Designing a minibinder for an actinomycete DUF6283 protein

A phenylalanine juts from a helix of the target, a DUF6283 family protein from Actinomycetes, with leucines, a valine and an arginine nearby. A 65-residue helical minibinder is modelled against this patch. All structures and effects described here come from computation, and none from experiment.

Target sequence: MDDQQIGPPVPRPCASCPYRRDAPSGVWHASEYAKLPRYDAETGLQPGGLFQCHQNDGADARRRICAGWAGCHDGDELLALRLAVFSGQISPETAQSVVNYRSPVPLFDSGAEAAIHGVRDIDIPDSAALRAIEKIRRVRGDISETA

Starting binder: NEVDVDSLTAEELKKAMRRMGKELPESARPFAAPFLDDIDGLSEENRREIIRISKDKYGLKDILN

This is the structural model for those sequences.
């Protein structure tokens, strides 16, 4: 049990996870959606960095691998997973948990599909997306502003 | 015979990866072995990242010596 700087995926992807088929469109910045299709590439051409959970609450002392990412992509073909084990950023056990991860909710079939959905309404988010954005902002804003 | 690690051939990189694989804990071996199969498919950026990690963490000495 070596240094566990980055934790395994949580059991259920968060409601705003860009990989969930039921996530509202337009919740995240375009730059976040642009990352998703890159993980669809041939393993050697993929990004070398783990895709981490965007919701790091103060109560969680450890960053975690994105559950939607783990469930959408084939962990056996993820370069980022191999490099993270190689560098010691995650344990082999954490890496195996990503390989074995199965999402309890429907995910898109690819990062490209997730990104296409995510950017669809980015300029004009609907009411579901606005509620998700406001919820995320309130969690972070309320923590920094007590009044 | 100084070798620029950023210009290693695919065969030289395979040799380096194989030697570094012996330095890894046995539990990490399933994640290290696939690099040998994918070396020719690595982007330049990813080749450089592997070499950088190898130098920083494991001492990539066998290629240079």
């Amino acid at each position: 049990m070596d240094d566990q700087q980055i934790g395994p995926p949580v059991p259920r992807p968060c409601a705003s996870c860009p990989y969930r088929r039921d996530a509202p469109s337009g919740v995240w910045h375009a730059s976040e959606y642009a990352k998703l299709p890159r993980y669809d590439a041939e393993t050697g051409l993929q990004p070398g960095g783990l895709f981490q959970c965007h919701q790091n609450d103060g109560a969680d002392a450890r960053r975690r691998i994105c559950a939607g990412w783990a469930g959408c992509h084939d962990g056996d073909e993820l370069l980022a997973l191999r490099l993270a084990v190689f560098s010691g950023q995650i344990s082999p056990e954490t890496a195996q948990s990503v390989v074995n991860y199965r999402s309890p909710v429907p995910l898109f079939d690819s990062g490209a599909e997730a990104a296409i959905h995510g950017v669809r309404d980015i300029d004009i988010p609907d009411s579901a997306a606005l509620r998700a954005i406001e919820k995320i902002r309130r969690v972070r804003g309320d923590i920094s502003e007590t009044a | 015979n100084e070798v620029d690690v950023d210009s290693l051939t695919a065969e030289e990189l395979k040799k380096a990866m194989r030697r570094m694989g012996k330095e890894l804990p046995e539990s990490a071996r399933p994640f290290a072995a696939p690099f040998l199969d994918d070396i020719d498919g690595l982007s330049e950026e990813n080749r450089r990242e592997i070499i950088r990690i190898s130098k920083d963490k494991y001492g990539l000495k066998d290629i240079l010596n």

Each variant is built on the current lead, initially the starting binder, and compared with it.

1. What does M20->L do? In the binder's first helix, M20 rests against that phenylalanine, the target's F86. Result: The calculation shows no appreciable change. Leucine makes no steady contact with the target, which suggests that the methionine contact contributes little.

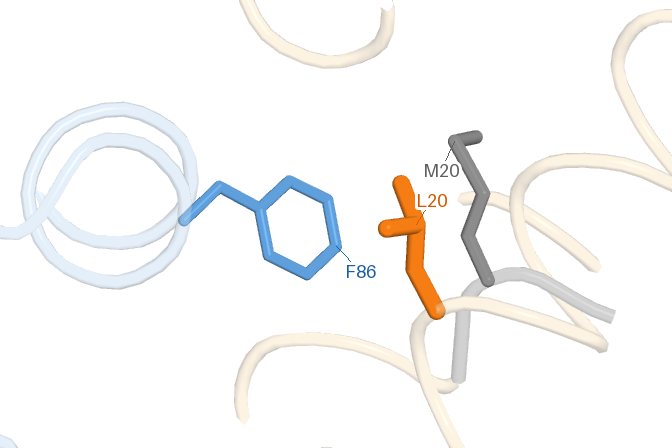
M20->L beside target F86, with the old side chain in gray, the new one in orange and target residues in blue. Each close-up shows one of several predicted models, with close polar atoms joined by dashes; the discussion ignores those that don't recur across predictions.

2. How does F35->Q fare? F35, in the binder's second helix, lies against target L79, R82 and L83. Result: The substitution is predicted to destabilize the complex severely. No reliable binding geometry emerges, probably because a polar amide cannot replace the ring against the leucines.

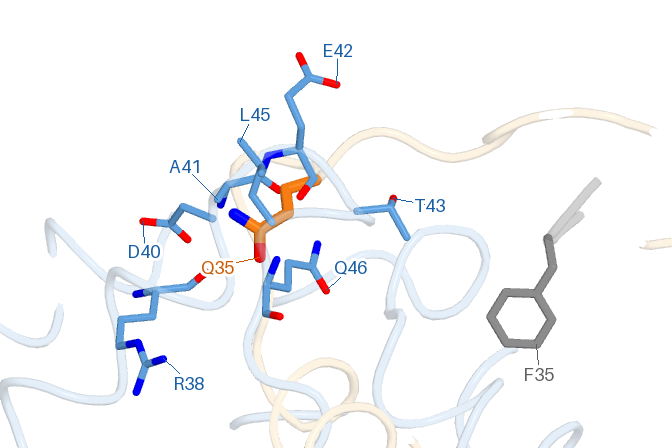
F35->Q laid onto the lead's pose, with target residues including T43, L45 and Q46.

3. What happens with F31->Q? One turn earlier in the same helix, the binder's F31 covers target V85, P92 and A95. Result: This is a large predicted loss. The model cannot place the binder with confidence, and glutamine is presumably a poor partner for this nonpolar surface.

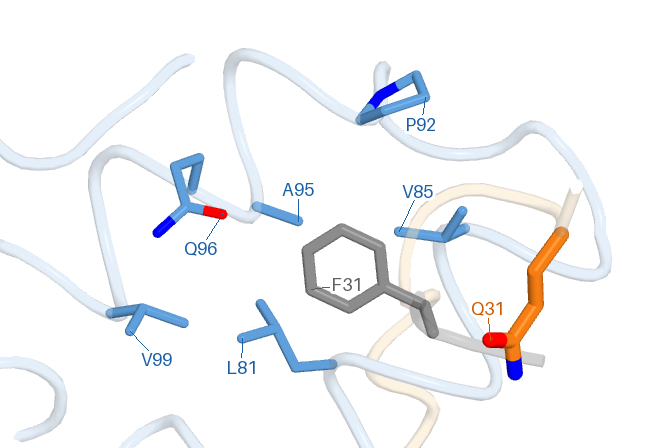
F31->Q laid onto the lead's pose, near target V85, P92 and A95.

4. What about N46->V? From the binder's third helix, N46 hydrogen-bonds to the backbone of target G44 and Q46 and touches L79. Result: The effect is computed to be about neutral. Valine keeps the L79 contact but gives up the hydrogen bonds, so these seem dispensable, at least with a nonpolar replacement.

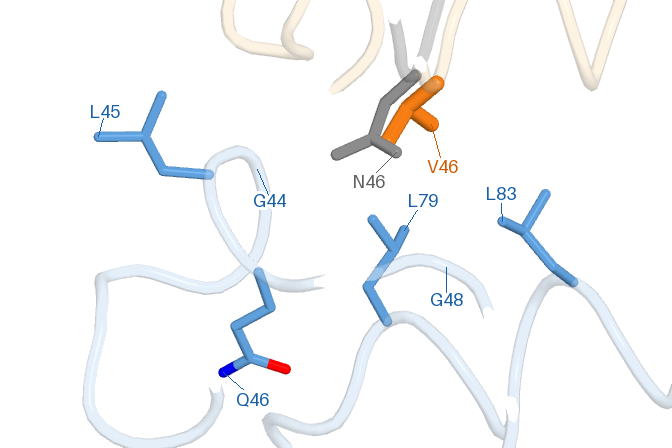
N46->V with target G44, Q46 and L79 among the residues drawn.

5. How does D38->L affect the complex? D38, in a binder loop, forms a salt bridge with target R82. Result: Predicted stability stays much the same. Leucine leans on target T43 and R82, while binder P34 loses touch with R82. The new packing may offset the lost interactions, or the salt bridge may be worth little.

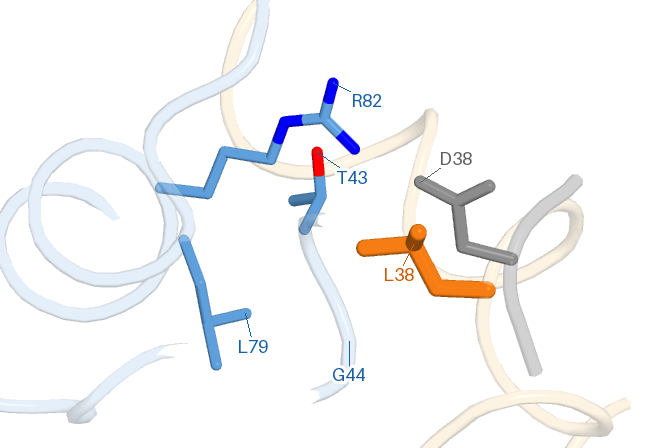
D38->L near target T43, G44, L79 and R82.

6. What comes of G41->Q? This binder loop glycine only grazes target G44 and L45. Result: The calculation has no real preference. Glutamine stays just as marginal to the interface, which probably explains why.

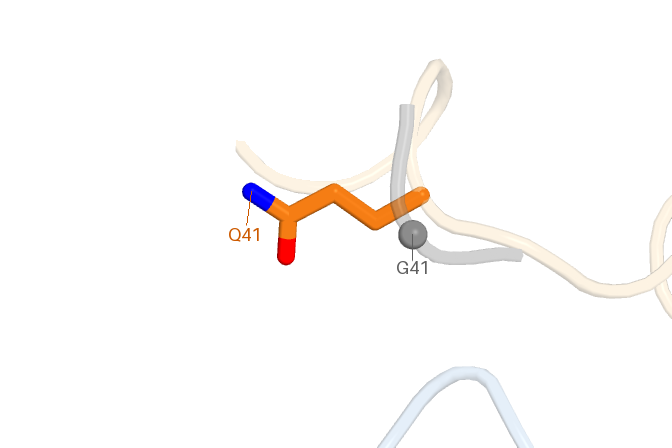
G41->Q, with no target residue close enough to be drawn.

7. What does F35->N do? The lead still has the binder's F35 ring against target L79, R82 and L83. Result: Asparagine is strongly disfavored by the calculation. As with glutamine, the binding mode is uncertain, consistent with a need for nonpolar bulk here.

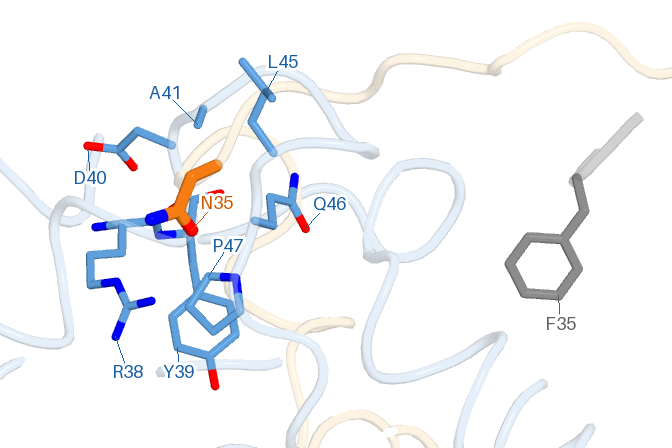
F35->N laid onto the lead's pose, with target residues including L45, Q46 and P47.

8. How does L24->P fare? L24, in the loop after the binder's first helix, contacts target F86. Result: A large loss is predicted, with no dependable model of the complex. Proline both shortens the side chain's reach and constrains the backbone, and either could be responsible.

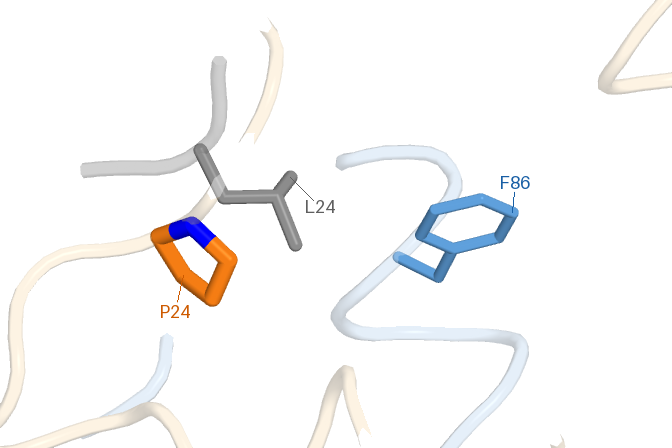
L24->P laid onto the lead's pose, beside target F86.

9. What happens with F35->K? This puts a long, charged side chain in place of the binder ring that meets target L79, R82 and L83. Result: It is computed to be highly unfavorable, and the binder again finds no convincing placement. A positive charge likely suits neither the leucines nor the neighboring arginine.

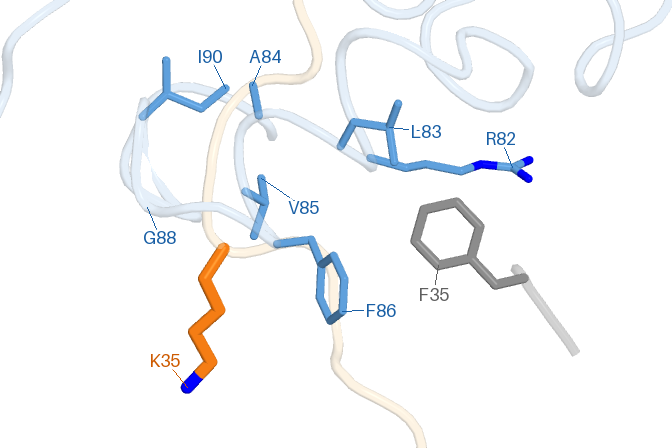
F35->K laid onto the lead's pose, with target residues including R82, L83 and F86.

10. What about A28->Y? A28, in the loop before the binder's second helix, only brushes target V85 and P92. Result: The substitution is predicted to stabilize the complex, and this variant becomes the current lead. Tyrosine sits against both residues, apparently filling space that alanine leaves open, although binder F35 loses contact with target L79.

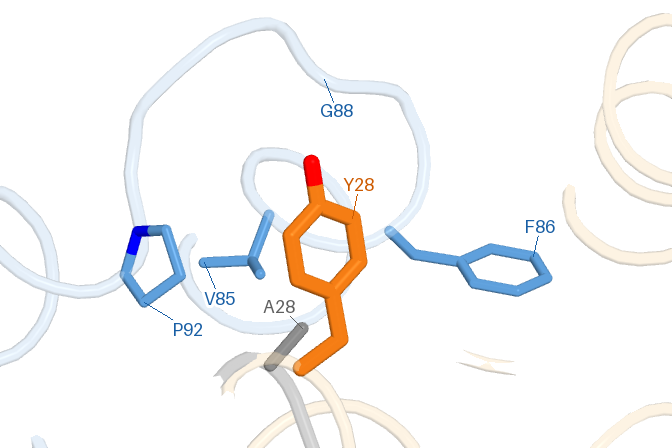
A28->Y near target V85, F86, G88 and P92.

11. How does Y28->I compare? The binder's new tyrosine rests on target V85 and P92. Result: This is a predicted gain, and I28 is carried forward in the current lead. Isoleucine keeps V85 and trades P92 for F86. Binder A32 also reaches F86, while binder S27 leaves P92. The branched side chain may let this segment settle more snugly around the target's phenylalanine.

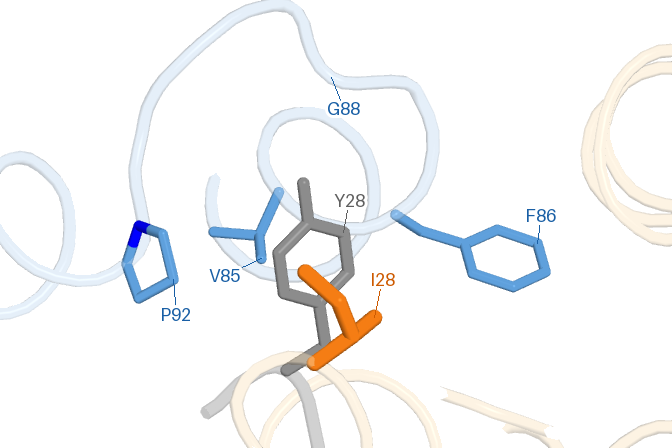
Y28->I near target V85, F86, G88 and P92.

12. What does F31->Y do? It adds a hydroxyl to the binder ring covering target V85, P92 and A95. Result: The computed effect is negligible, so the lead keeps F31. Tyrosine preserves those contacts and hydrogen-bonds to the P92 backbone. That bond may only repay the cost of taking the hydroxyl out of water.

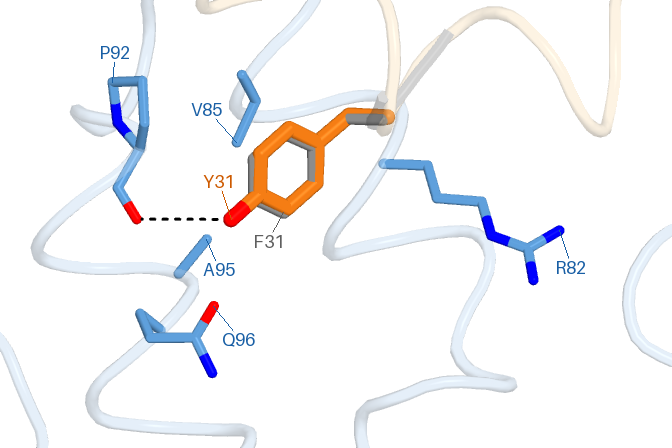
F31->Y with target V85, P92 and A95 among the residues drawn.

13. What comes of L42->F? The binder's loop residue L42 is only just within reach of target G44, L45 and L79. Result: The calculation finds neither a clear gain nor a clear loss. The ring settles against G44 and L79, and the backbone of binder P30 hydrogen-bonds to target R82. However, binder I28 loses target V85 and binder I50 loses target L83, so the changes may cancel.

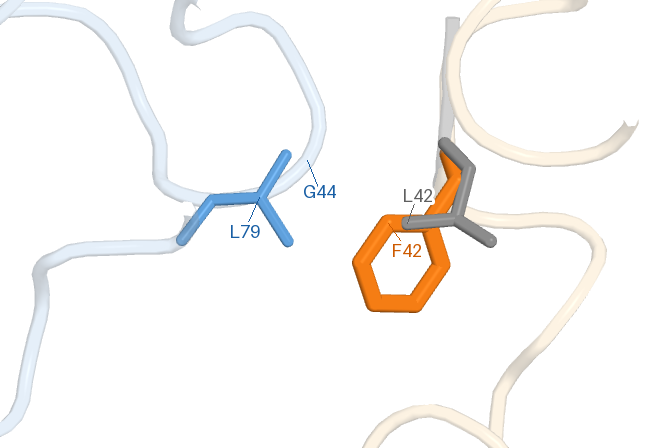
L42->F beside target G44 and L79.

14. How does I50->R fare? In the binder's third helix, I50 nestles against target L83. Result: Arginine is predicted to destabilize the complex greatly. There is no trustworthy structure to inspect, but a long, charged side chain probably fits this hydrophobic contact poorly.

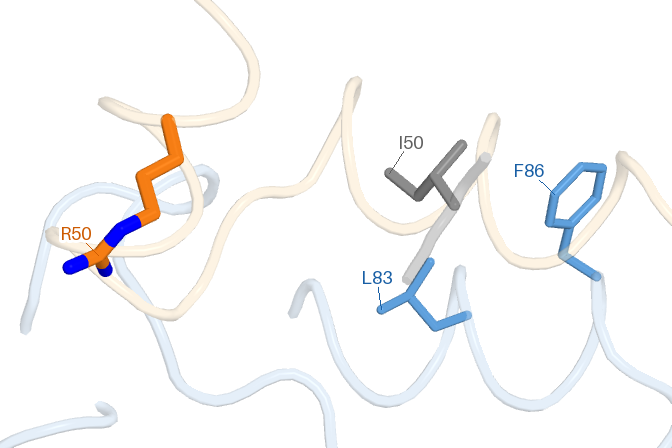
I50->R laid onto the lead's pose, near target L83 and F86.

15. What happens with F31->L? An aliphatic side chain replaces the binder ring that spans target V85, P92 and A95. Result: The calculation heavily disfavors it. Leucine retains only V85. Since tyrosine is tolerated and glutamine is not, the position seems to need an aromatic ring's breadth, beyond hydrophobicity alone.

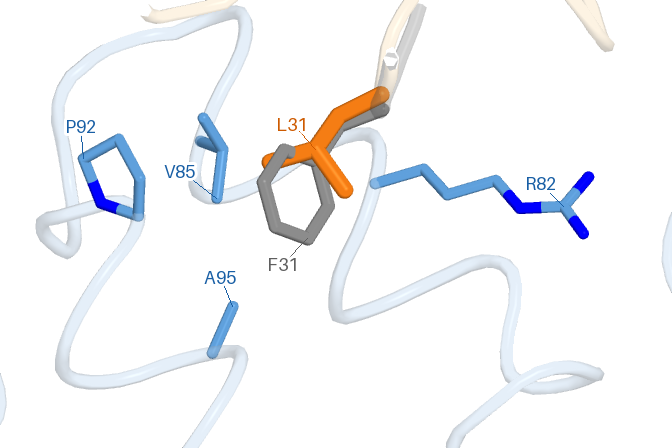
F31->L near target R82, V85, P92 and A95.

16. What about P34->W? P34, in the binder's second helix, lies against target R82. Result: The substitution is computed to be unfavorable. Tryptophan keeps R82 and reaches target T43 and G44, but binder I28 loses target F86. The bulky ring may shift the binder, trading a useful contact for less valuable ones.

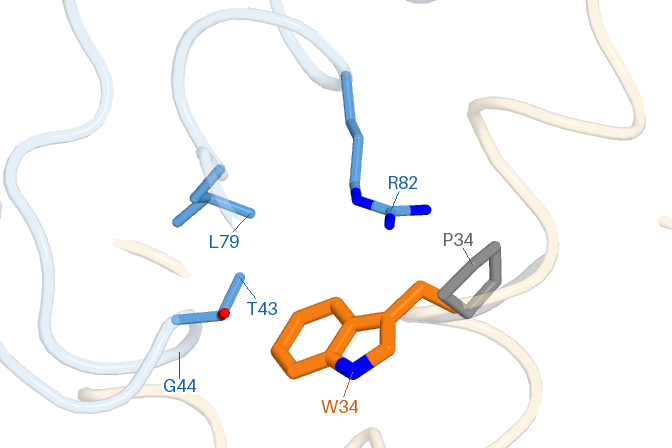
P34->W near target T43, G44, L79 and R82.

17. What does F31->P do? Proline takes the place of the binder ring over target V85, P92 and A95. Result: The predicted loss is large, and the binder's placement becomes uncertain. Like leucine and glutamine, proline lacks the broad aromatic face, and it may also distort the helix.

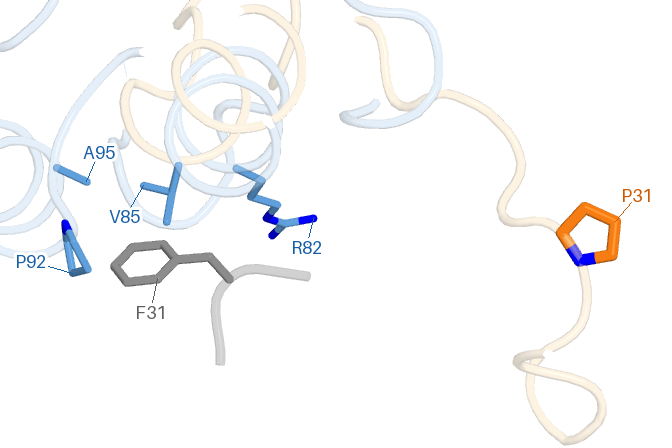
F31->P laid onto the lead's pose, near target R82, V85, P92 and A95.

The best design overall is variant 11, which differs from the start only by A28->I. It is strongly favored over the starting binder by the calculation, and its interface is modelled with confidence.

Final binder: NEVDVDSLTAEELKKAMRRMGKELPESIRPFAAPFLDDIDGLSEENRREIIRISKDKYGLKDILN

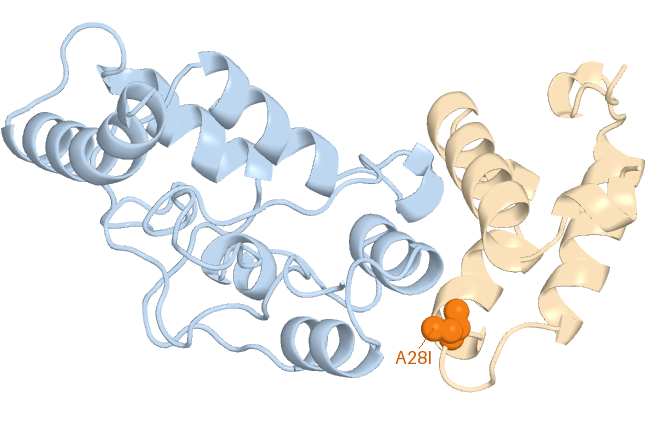
The whole final complex, with the target in pale blue, the binder in pale orange and the substituted side chain, I28, as orange spheres.

For this target, the predictions favor a hydrophobic collar around F86, supplied here by binder M20, L24, I28, A32, F35, I53 and Y58. At binder position 28, isoleucine against target V85 and F86 does better than tyrosine, which does better than alanine. Position 31 calls for an aromatic ring, phenylalanine or tyrosine, across target V85, P92 and A95. Binder F35 and I50 are best kept hydrophobic against target L83, though only polar or charged replacements were tried.

The calculation is more forgiving at binder positions 20, 38, 41, 42 and 46, where neither losing the salt bridge or hydrogen bonds nor adding bulk makes much difference. It argues against polar or charged side chains at 35, arginine at 50, nonaromatic residues at 31, proline at 24 and tryptophan at 34.